Student: What surface does this minibinder cover? Its target is a Rhizopus protein containing an alkyl hydroperoxide reductase subunit C/thiol specific antioxidant domain.

Target sequence: MTEAESNIGVFFQGKTFYMNLFDDVFAAGRTEYAVIFFCDYDFTKQSREDILQIHQHYSKLLECGAVAVAVTHDQLNIHQAYATPNLVKDSLEFSPSFVLVSDPDHLLSTVFGSTSSQDERVQRSVHIVNSQCKLVLSHVIPNYKTTLPMELVYNVIGQA

Starting binder, 87 residues: MIKLRYKLDPKTRRVDLVIEYDGVEFEFKIKVDEDKTIEDIKEILAAVINAFFEKNGIDLKLIPEELEFNEKLSGVIDDVEEFLKQN

The predicted pose of the binder on its target:
Amino acid sequence: MTEAESNIGVFFQGKTFYMNLFDDVFAAGRTEYAVIFFCDYDFTKQSREDILQIHQHYSKLLECGAVAVAVTHDQLNIHQAYATPNLVKDSLEFSPSFVLVSDPDHLLSTVFGSTSSQDERVQRSVHIVNSQCKLVLSHVIPNYKTTLPMELVYNVIGQA
Amino acid sequence: MIKLRYKLDPKTRRVDLVIEYDGVEFEFKIKVDEDKTIEDIKEILAAVINAFFEKNGIDLKLIPEELEFNEKLSGVIDDVEEFLKQN
């Protein structure tokens, strides 16, 4: 978990930079949970819908003491093209209020068991880590589900 | 000198893009939904290439129409600067 989350490339509101995922998320002591969404590749319908859903829920997540990140296997340059609002027809139409993580080497997805070796696709999934860096939810989203299981997330983080 | 190579695999719907800059190859693997047209793919490719240019301080900009696909669903631009001067 430590090496995979160290010095990871992220895109946030027009900027690319590197962060130590959990160290930086929990640094100020205000955040109790990191909610990690593993999503399909940028420029796909499924990732677009997932990222929109997280975006629409983000103020509620913050109220529960949680920050969210979305992880895909795209290189950082692709996140920049995708999440610069309206850059092209298939780019997002908004700036996500949360970080997009670039995991092109599948290091982070492998740590969370969210990868398939056969087709290089992310295994769509949600994982929650608390401020003590303990995994408190690990849920693979069934292929037939097109929406994120936000009720499951709130059952975990909303109990505080 | 900046070289581009790109290829669409119609079965996997994956676009492989290689940008060669200062003798180093940068590979990008882009997945596209089955309903994307060649014109949509050109827009996505141009956006990814231009983001690379911006990140590396390269003062160049491609438009989607400059990215031609041949009958093998691939394309090459051997010298982007020279190509843009002629067009």

Tutor: It covers a patch of loops and helices, where the target's hydrophobic Phe43, Ile78, Leu87 and Val88 lie among polar Gln75, Asn77 and Gln80 and charged Lys89 and Asp90. The binder meets them with its third strand, its first helix and the loop between. Every structure and outcome here is computed, with no measurement behind it.

Student: What does the first round, A47M with E54M, do?

Tutor: The pair is predicted to be very damaging. In the binder's first helix, Ala47 rests against target Leu87 and Glu54 hydrogen-bonds to target Gln80. With both methionines, the binder cannot be placed reliably. Crowding at 47 or loss of the polar contact at 54 could be responsible.

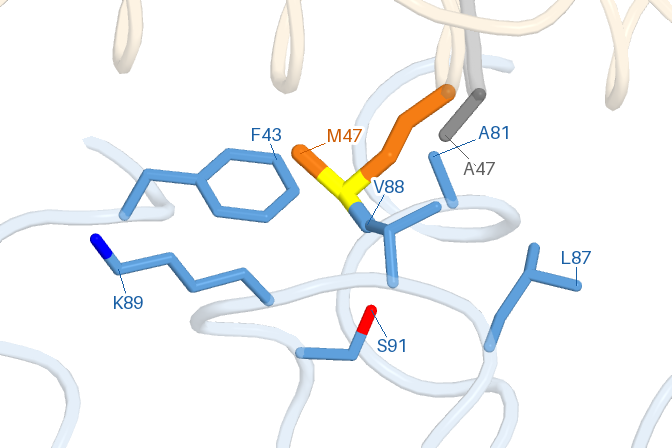
A47M near target Ala81, Leu87 and Val88, with the old side chain gray, the new one orange and target residues blue. The close-ups each come from a single predicted structure, whose polar contacts are dashed; the description keeps to bonds found in a majority of the models.

Student: And V48L, in the same helix?

Tutor: A large predicted loss. Binder Val48 lies against target Ile78 and makes a backbone hydrogen bond to target Asn77, while the leucine variant has no dependable pose. Both side chains are hydrophobic, so leucine's extra length or different branching may be the difficulty.

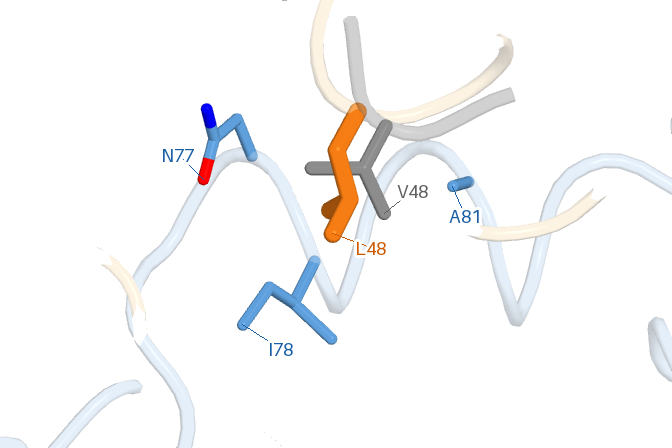
V48L beside target Asn77, Ile78 and Ala81.

Student: How does K55S fare?

Tutor: The modelled interaction gets much stronger, making this the running best. Lys55, in the binder's first helix, only grazes target Tyr18, Leu76 and Asn77, whereas serine hydrogen-bonds to Asn77. Binder Ala51 also gains contact with that asparagine, and binder Lys31 with target Thr44. A short polar side chain probably lets the helix settle closer.

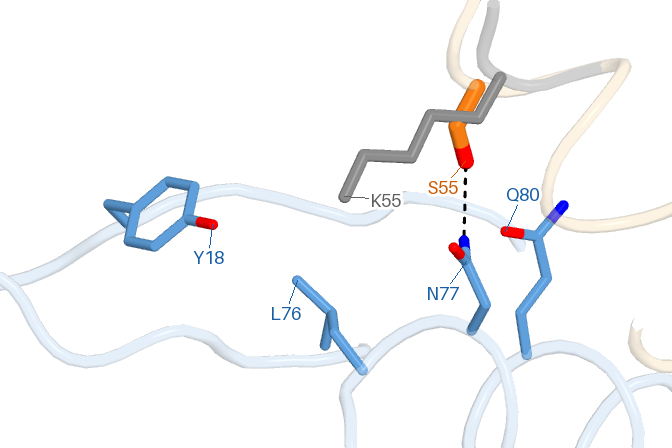
K55S with target Tyr18, Leu76, Asn77 and Gln80.

Student: What about A47P?

Tutor: The calculation strongly disfavors it. In the running best, binder Ala47 lightly brushes target Ala81, Leu87 and Val88; with proline, no convincing complex emerges. Proline lacks the backbone NH used in helical hydrogen bonds, so it may distort this helix.

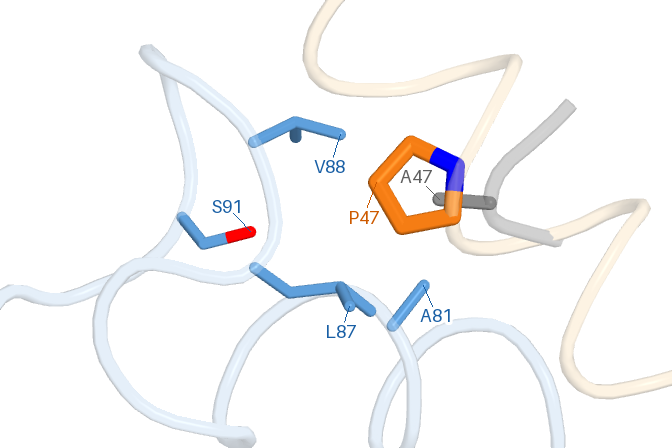
A47P laid onto the earlier design's pose, near target Ala81, Leu87 and Val88.

Student: What happens with E27K?

Tutor: It is predicted to be advantageous and joins K55S in the running best. Either residue, on the binder's third strand, makes a backbone hydrogen bond to target Gln75, so the contacts don't explain the gain. Reversing the charge might suit a target with several acidic residues around the site.

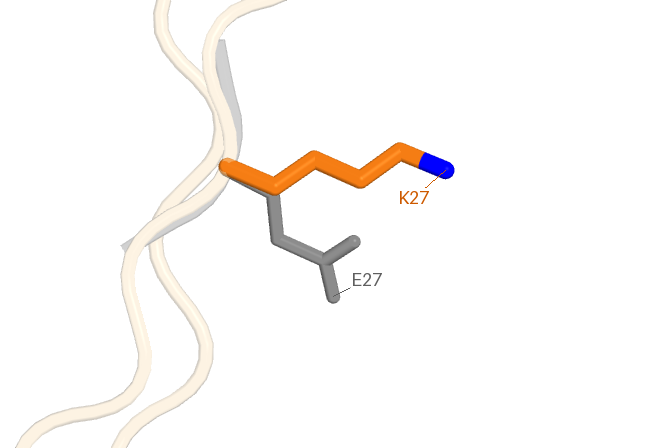
E27K, with no target residue close enough to be drawn.

Student: And K36R together with I44W?

Tutor: That round brings a large predicted loss. The binder's loop residue Lys36 forms a salt bridge with target Asp90, and its helix residue Ile44 fits against target Phe43 and Asp90. The double mutant's placement is uncertain. Tryptophan may be too bulky, but this round cannot separate the mutations.

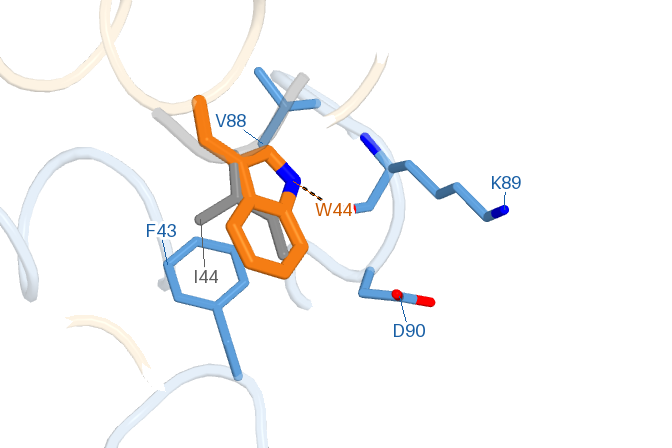
I44W with target Phe43, Val88, Lys89 and Asp90.

Student: What comes of D33E with E66M?

Tutor: The modelled interaction gets much weaker. Like the aspartate, Glu33 in the binder's loop touches target Thr44 and hydrogen-bonds to the backbone of target Lys45. Binder loop position 66 has no lasting target contact either way. Elsewhere contacts rearrange: binder Arg14 gains a hydrogen bond to the backbone of target Asp119, but binder Lys29 and Ile30 lose target Gln75 and Ile78, respectively. That shift along the strand may be costly, though neither mutation can be singled out.

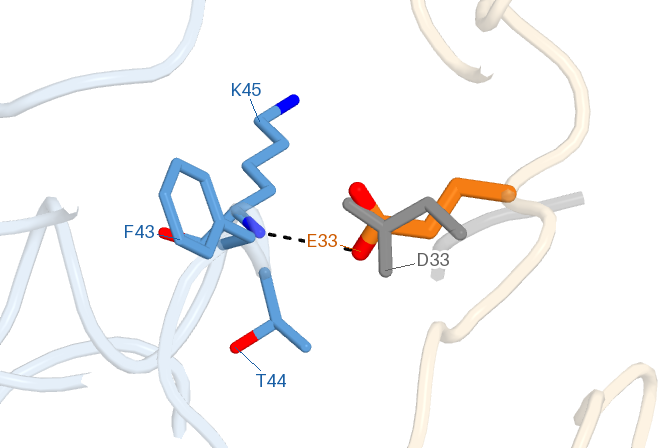
D33E beside target Phe43, Thr44 and Lys45.

Student: And D33E with S74D?

Tutor: This pair gives a predicted gain, and both mutations enter the running best. Binder Glu33 keeps the contacts with target Thr44 and Lys45, while position 74, on the binder's fourth strand, makes no consistent contact before or after. Binder Lys27 loses its backbone bond to target Gln75. The contacts leave the gain unexplained, but the contrast with the previous round suggests that the accompanying mutation matters.

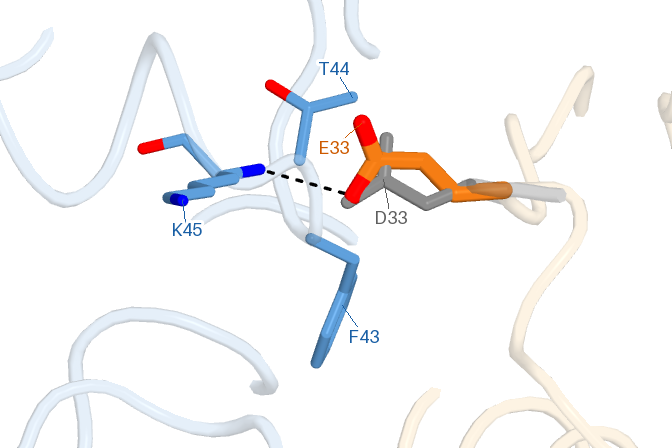
D33E with target Phe43, Thr44 and Lys45.

Student: What does I44S do?

Tutor: It is predicted to be severely damaging. Binder Ile44 sits against target Phe43 and Asp90, and the serine variant finds no trustworthy pose. A small hydroxyl-bearing side chain probably cannot replace isoleucine's hydrophobic surface against the phenylalanine.

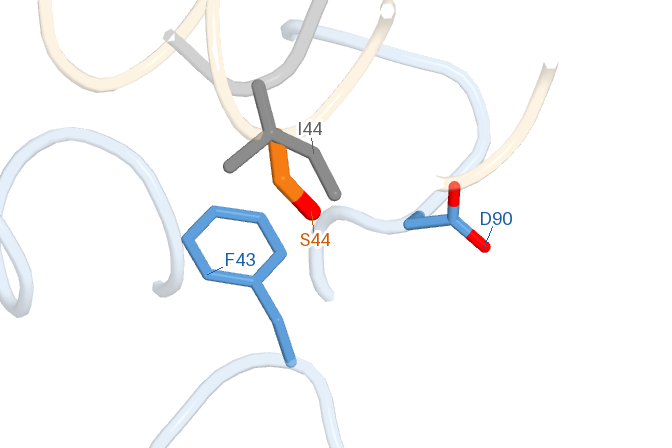
I44S laid onto the earlier design's pose, beside target Phe43 and Asp90.

Student: How about its neighbor, E43N?

Tutor: It is predicted to be tolerated, with little change, so the running best stays. Glutamate and asparagine at this binder helix position both lean on target Val88, suggesting that the contact needs no negative charge.

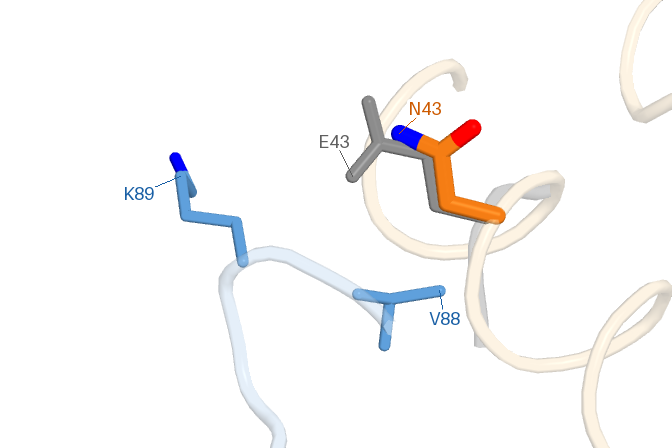
E43N near target Val88 and Lys89.

Student: And I44R?

Tutor: The calculation heavily disfavors it. Isoleucine's contacts with target Phe43 and Asp90 give way to an unresolved placement. Arginine could in principle pair with that aspartate, but taken with the serine result, this suggests that hydrophobic fit matters more.

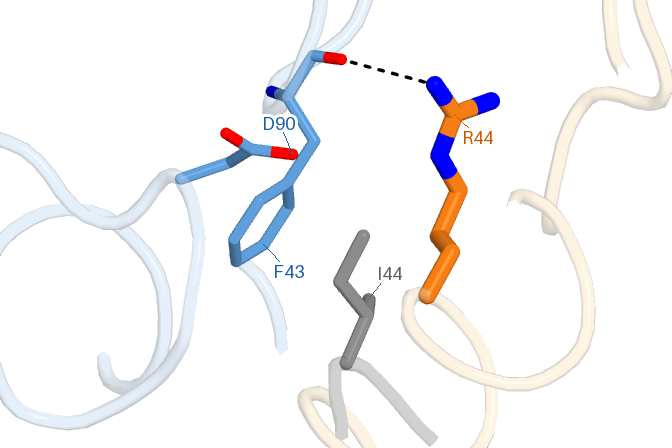
I44R beside target Phe43 and Asp90.

Student: What is the outcome of E33L?

Tutor: The modelled interaction gets weaker. Binder Glu33 touches target Thr44 and hydrogen-bonds to the backbone of target Lys45; leucine holds neither contact. Binder Lys29 also loses its salt bridge to target Glu120, and binder Lys31 its contact with target Thr44. The carboxylate likely helps anchor this loop.

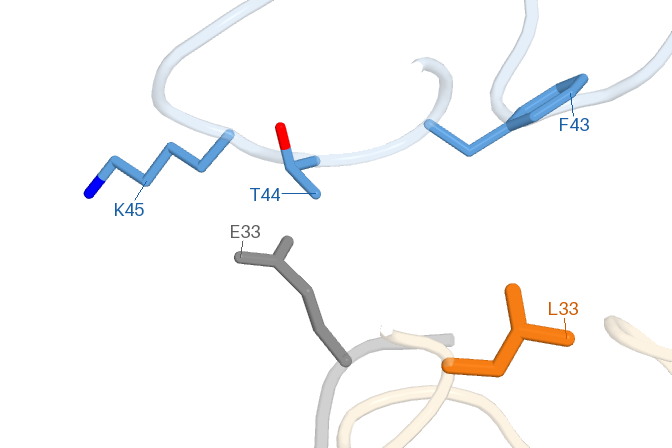
E33L near target Phe43, Thr44 and Lys45.

Student: What about T12N?

Tutor: The prediction is essentially unchanged, and the mutation is not kept. Thr12, in a binder loop, only skims target Asp119, and asparagine makes no persistent contact. There is apparently little to lose here.

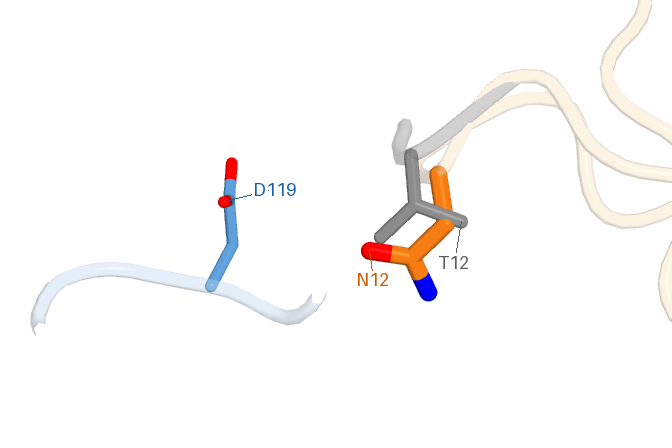
T12N near target Asp119.

Student: How does E33R compare with the running best?

Tutor: It is a large predicted loss. Arginine still touches target Thr44 but lacks glutamate's hydrogen bond to the backbone of target Lys45. Aspartate and glutamate can accept a bond from a backbone NH, which arginine and leucine side chains cannot. Positive charge near that lysine may add a penalty.

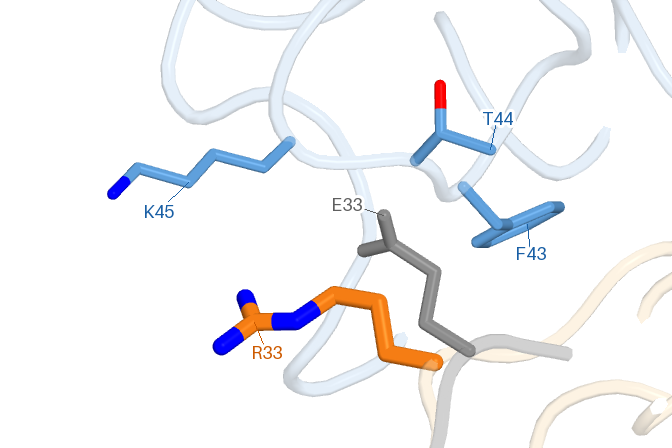
E33R beside target Phe43, Thr44 and Lys45.

Student: And F52Y?

Tutor: It is neutral in the calculation, so phenylalanine stays. Either ring, on the binder's first helix, makes only glancing contact with target Asn77. Binder Lys27 regains its backbone bond to target Gln75, without evident benefit.

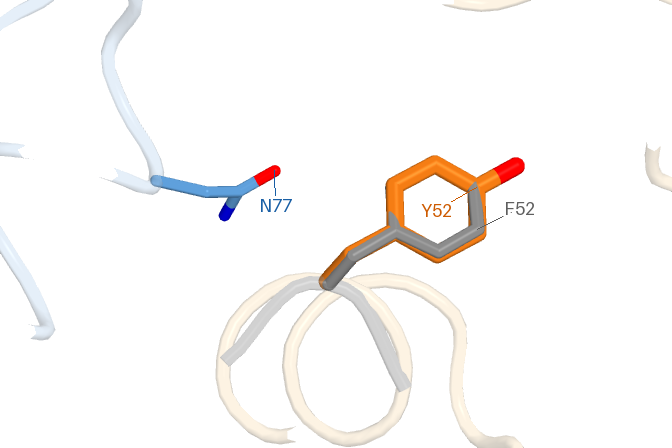
F52Y beside target Asn77.

Student: What does K36R do alone?

Tutor: It makes the modelled interaction far weaker. Arginine retains lysine's packing and salt bridge with target Asp90, and adds packing and a hydrogen bond to the backbone at target Phe43. These contacts don't explain the loss, a reminder that extra contacts need not help. It also means tryptophan cannot take sole blame for the earlier pair.

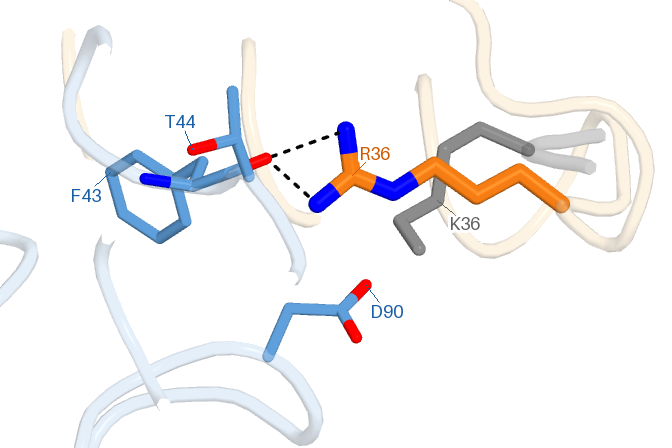
K36R with target Phe43, Thr44 and Asp90.

Student: What happens with K11E and I63V?

Tutor: Together they are strongly disfavored by the calculation. Neither binder loop position has a stable target contact before or after. Despite some new contacts elsewhere, binder Phe28 leaves target Gln75 and Asn77, and binder Lys29 loses its backbone bond to that glutamine. An indirect shift of the third strand is plausible, from either mutation or both.

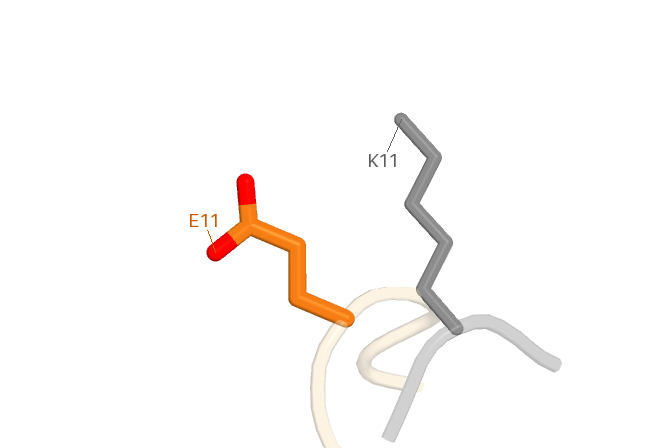
K11E, with the old binder laid onto the new pose and no target residue close enough to be drawn.

Student: Which design ranks highest overall?

Tutor: The one carrying E27K, D33E, K55S and S74D, a large predicted gain over the start, with a confidently modelled interface.

Its sequence: MIKLRYKLDPKTRRVDLVIEYDGVEFKFKIKVEEDKTIEDIKEILAAVINAFFESNGIDLKLIPEELEFNEKLDGVIDDVEEFLKQN

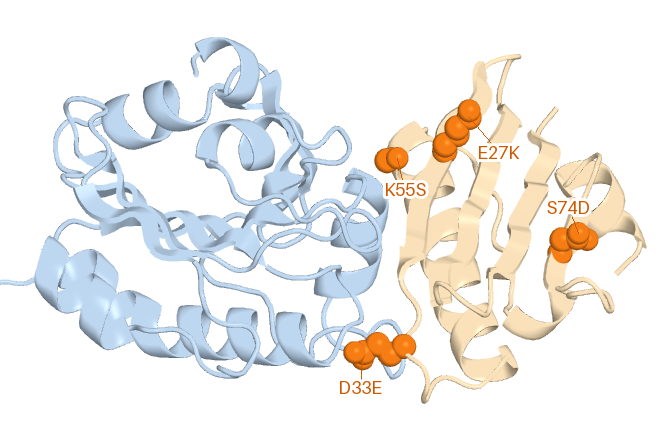
The whole final complex, with the target pale blue, the binder pale orange and side chains that differ from the start as orange spheres.

Student: So what does this target want from a binder?

Tutor: Along the binder's helix, the predictions favor compact hydrophobic residues: Ile44 against target Phe43, Ala47 against target Leu87 and Val48 against target Ile78. They also favor a small polar residue at 55, where serine bonds to target Asn77. Binder Asp40 and Glu54 add polar contacts with target Lys89 and Gln80, though neither is tested alone.

In the binder's loop, they favor an acidic side chain at 33 for the backbone of target Lys45, and lysine at 36 for target Asp90. Binder strand residues 28 to 31 cover target Gln75, Ile78 and Tyr41, and two variants that disturb this arrangement show large predicted losses.

Binder positions 12, 43 and 52 tolerate the modest changes tried. The predictions argue against proline at 47, leucine at 48, serine or arginine at 44, leucine or arginine at 33, and even the seemingly conservative arginine at 36.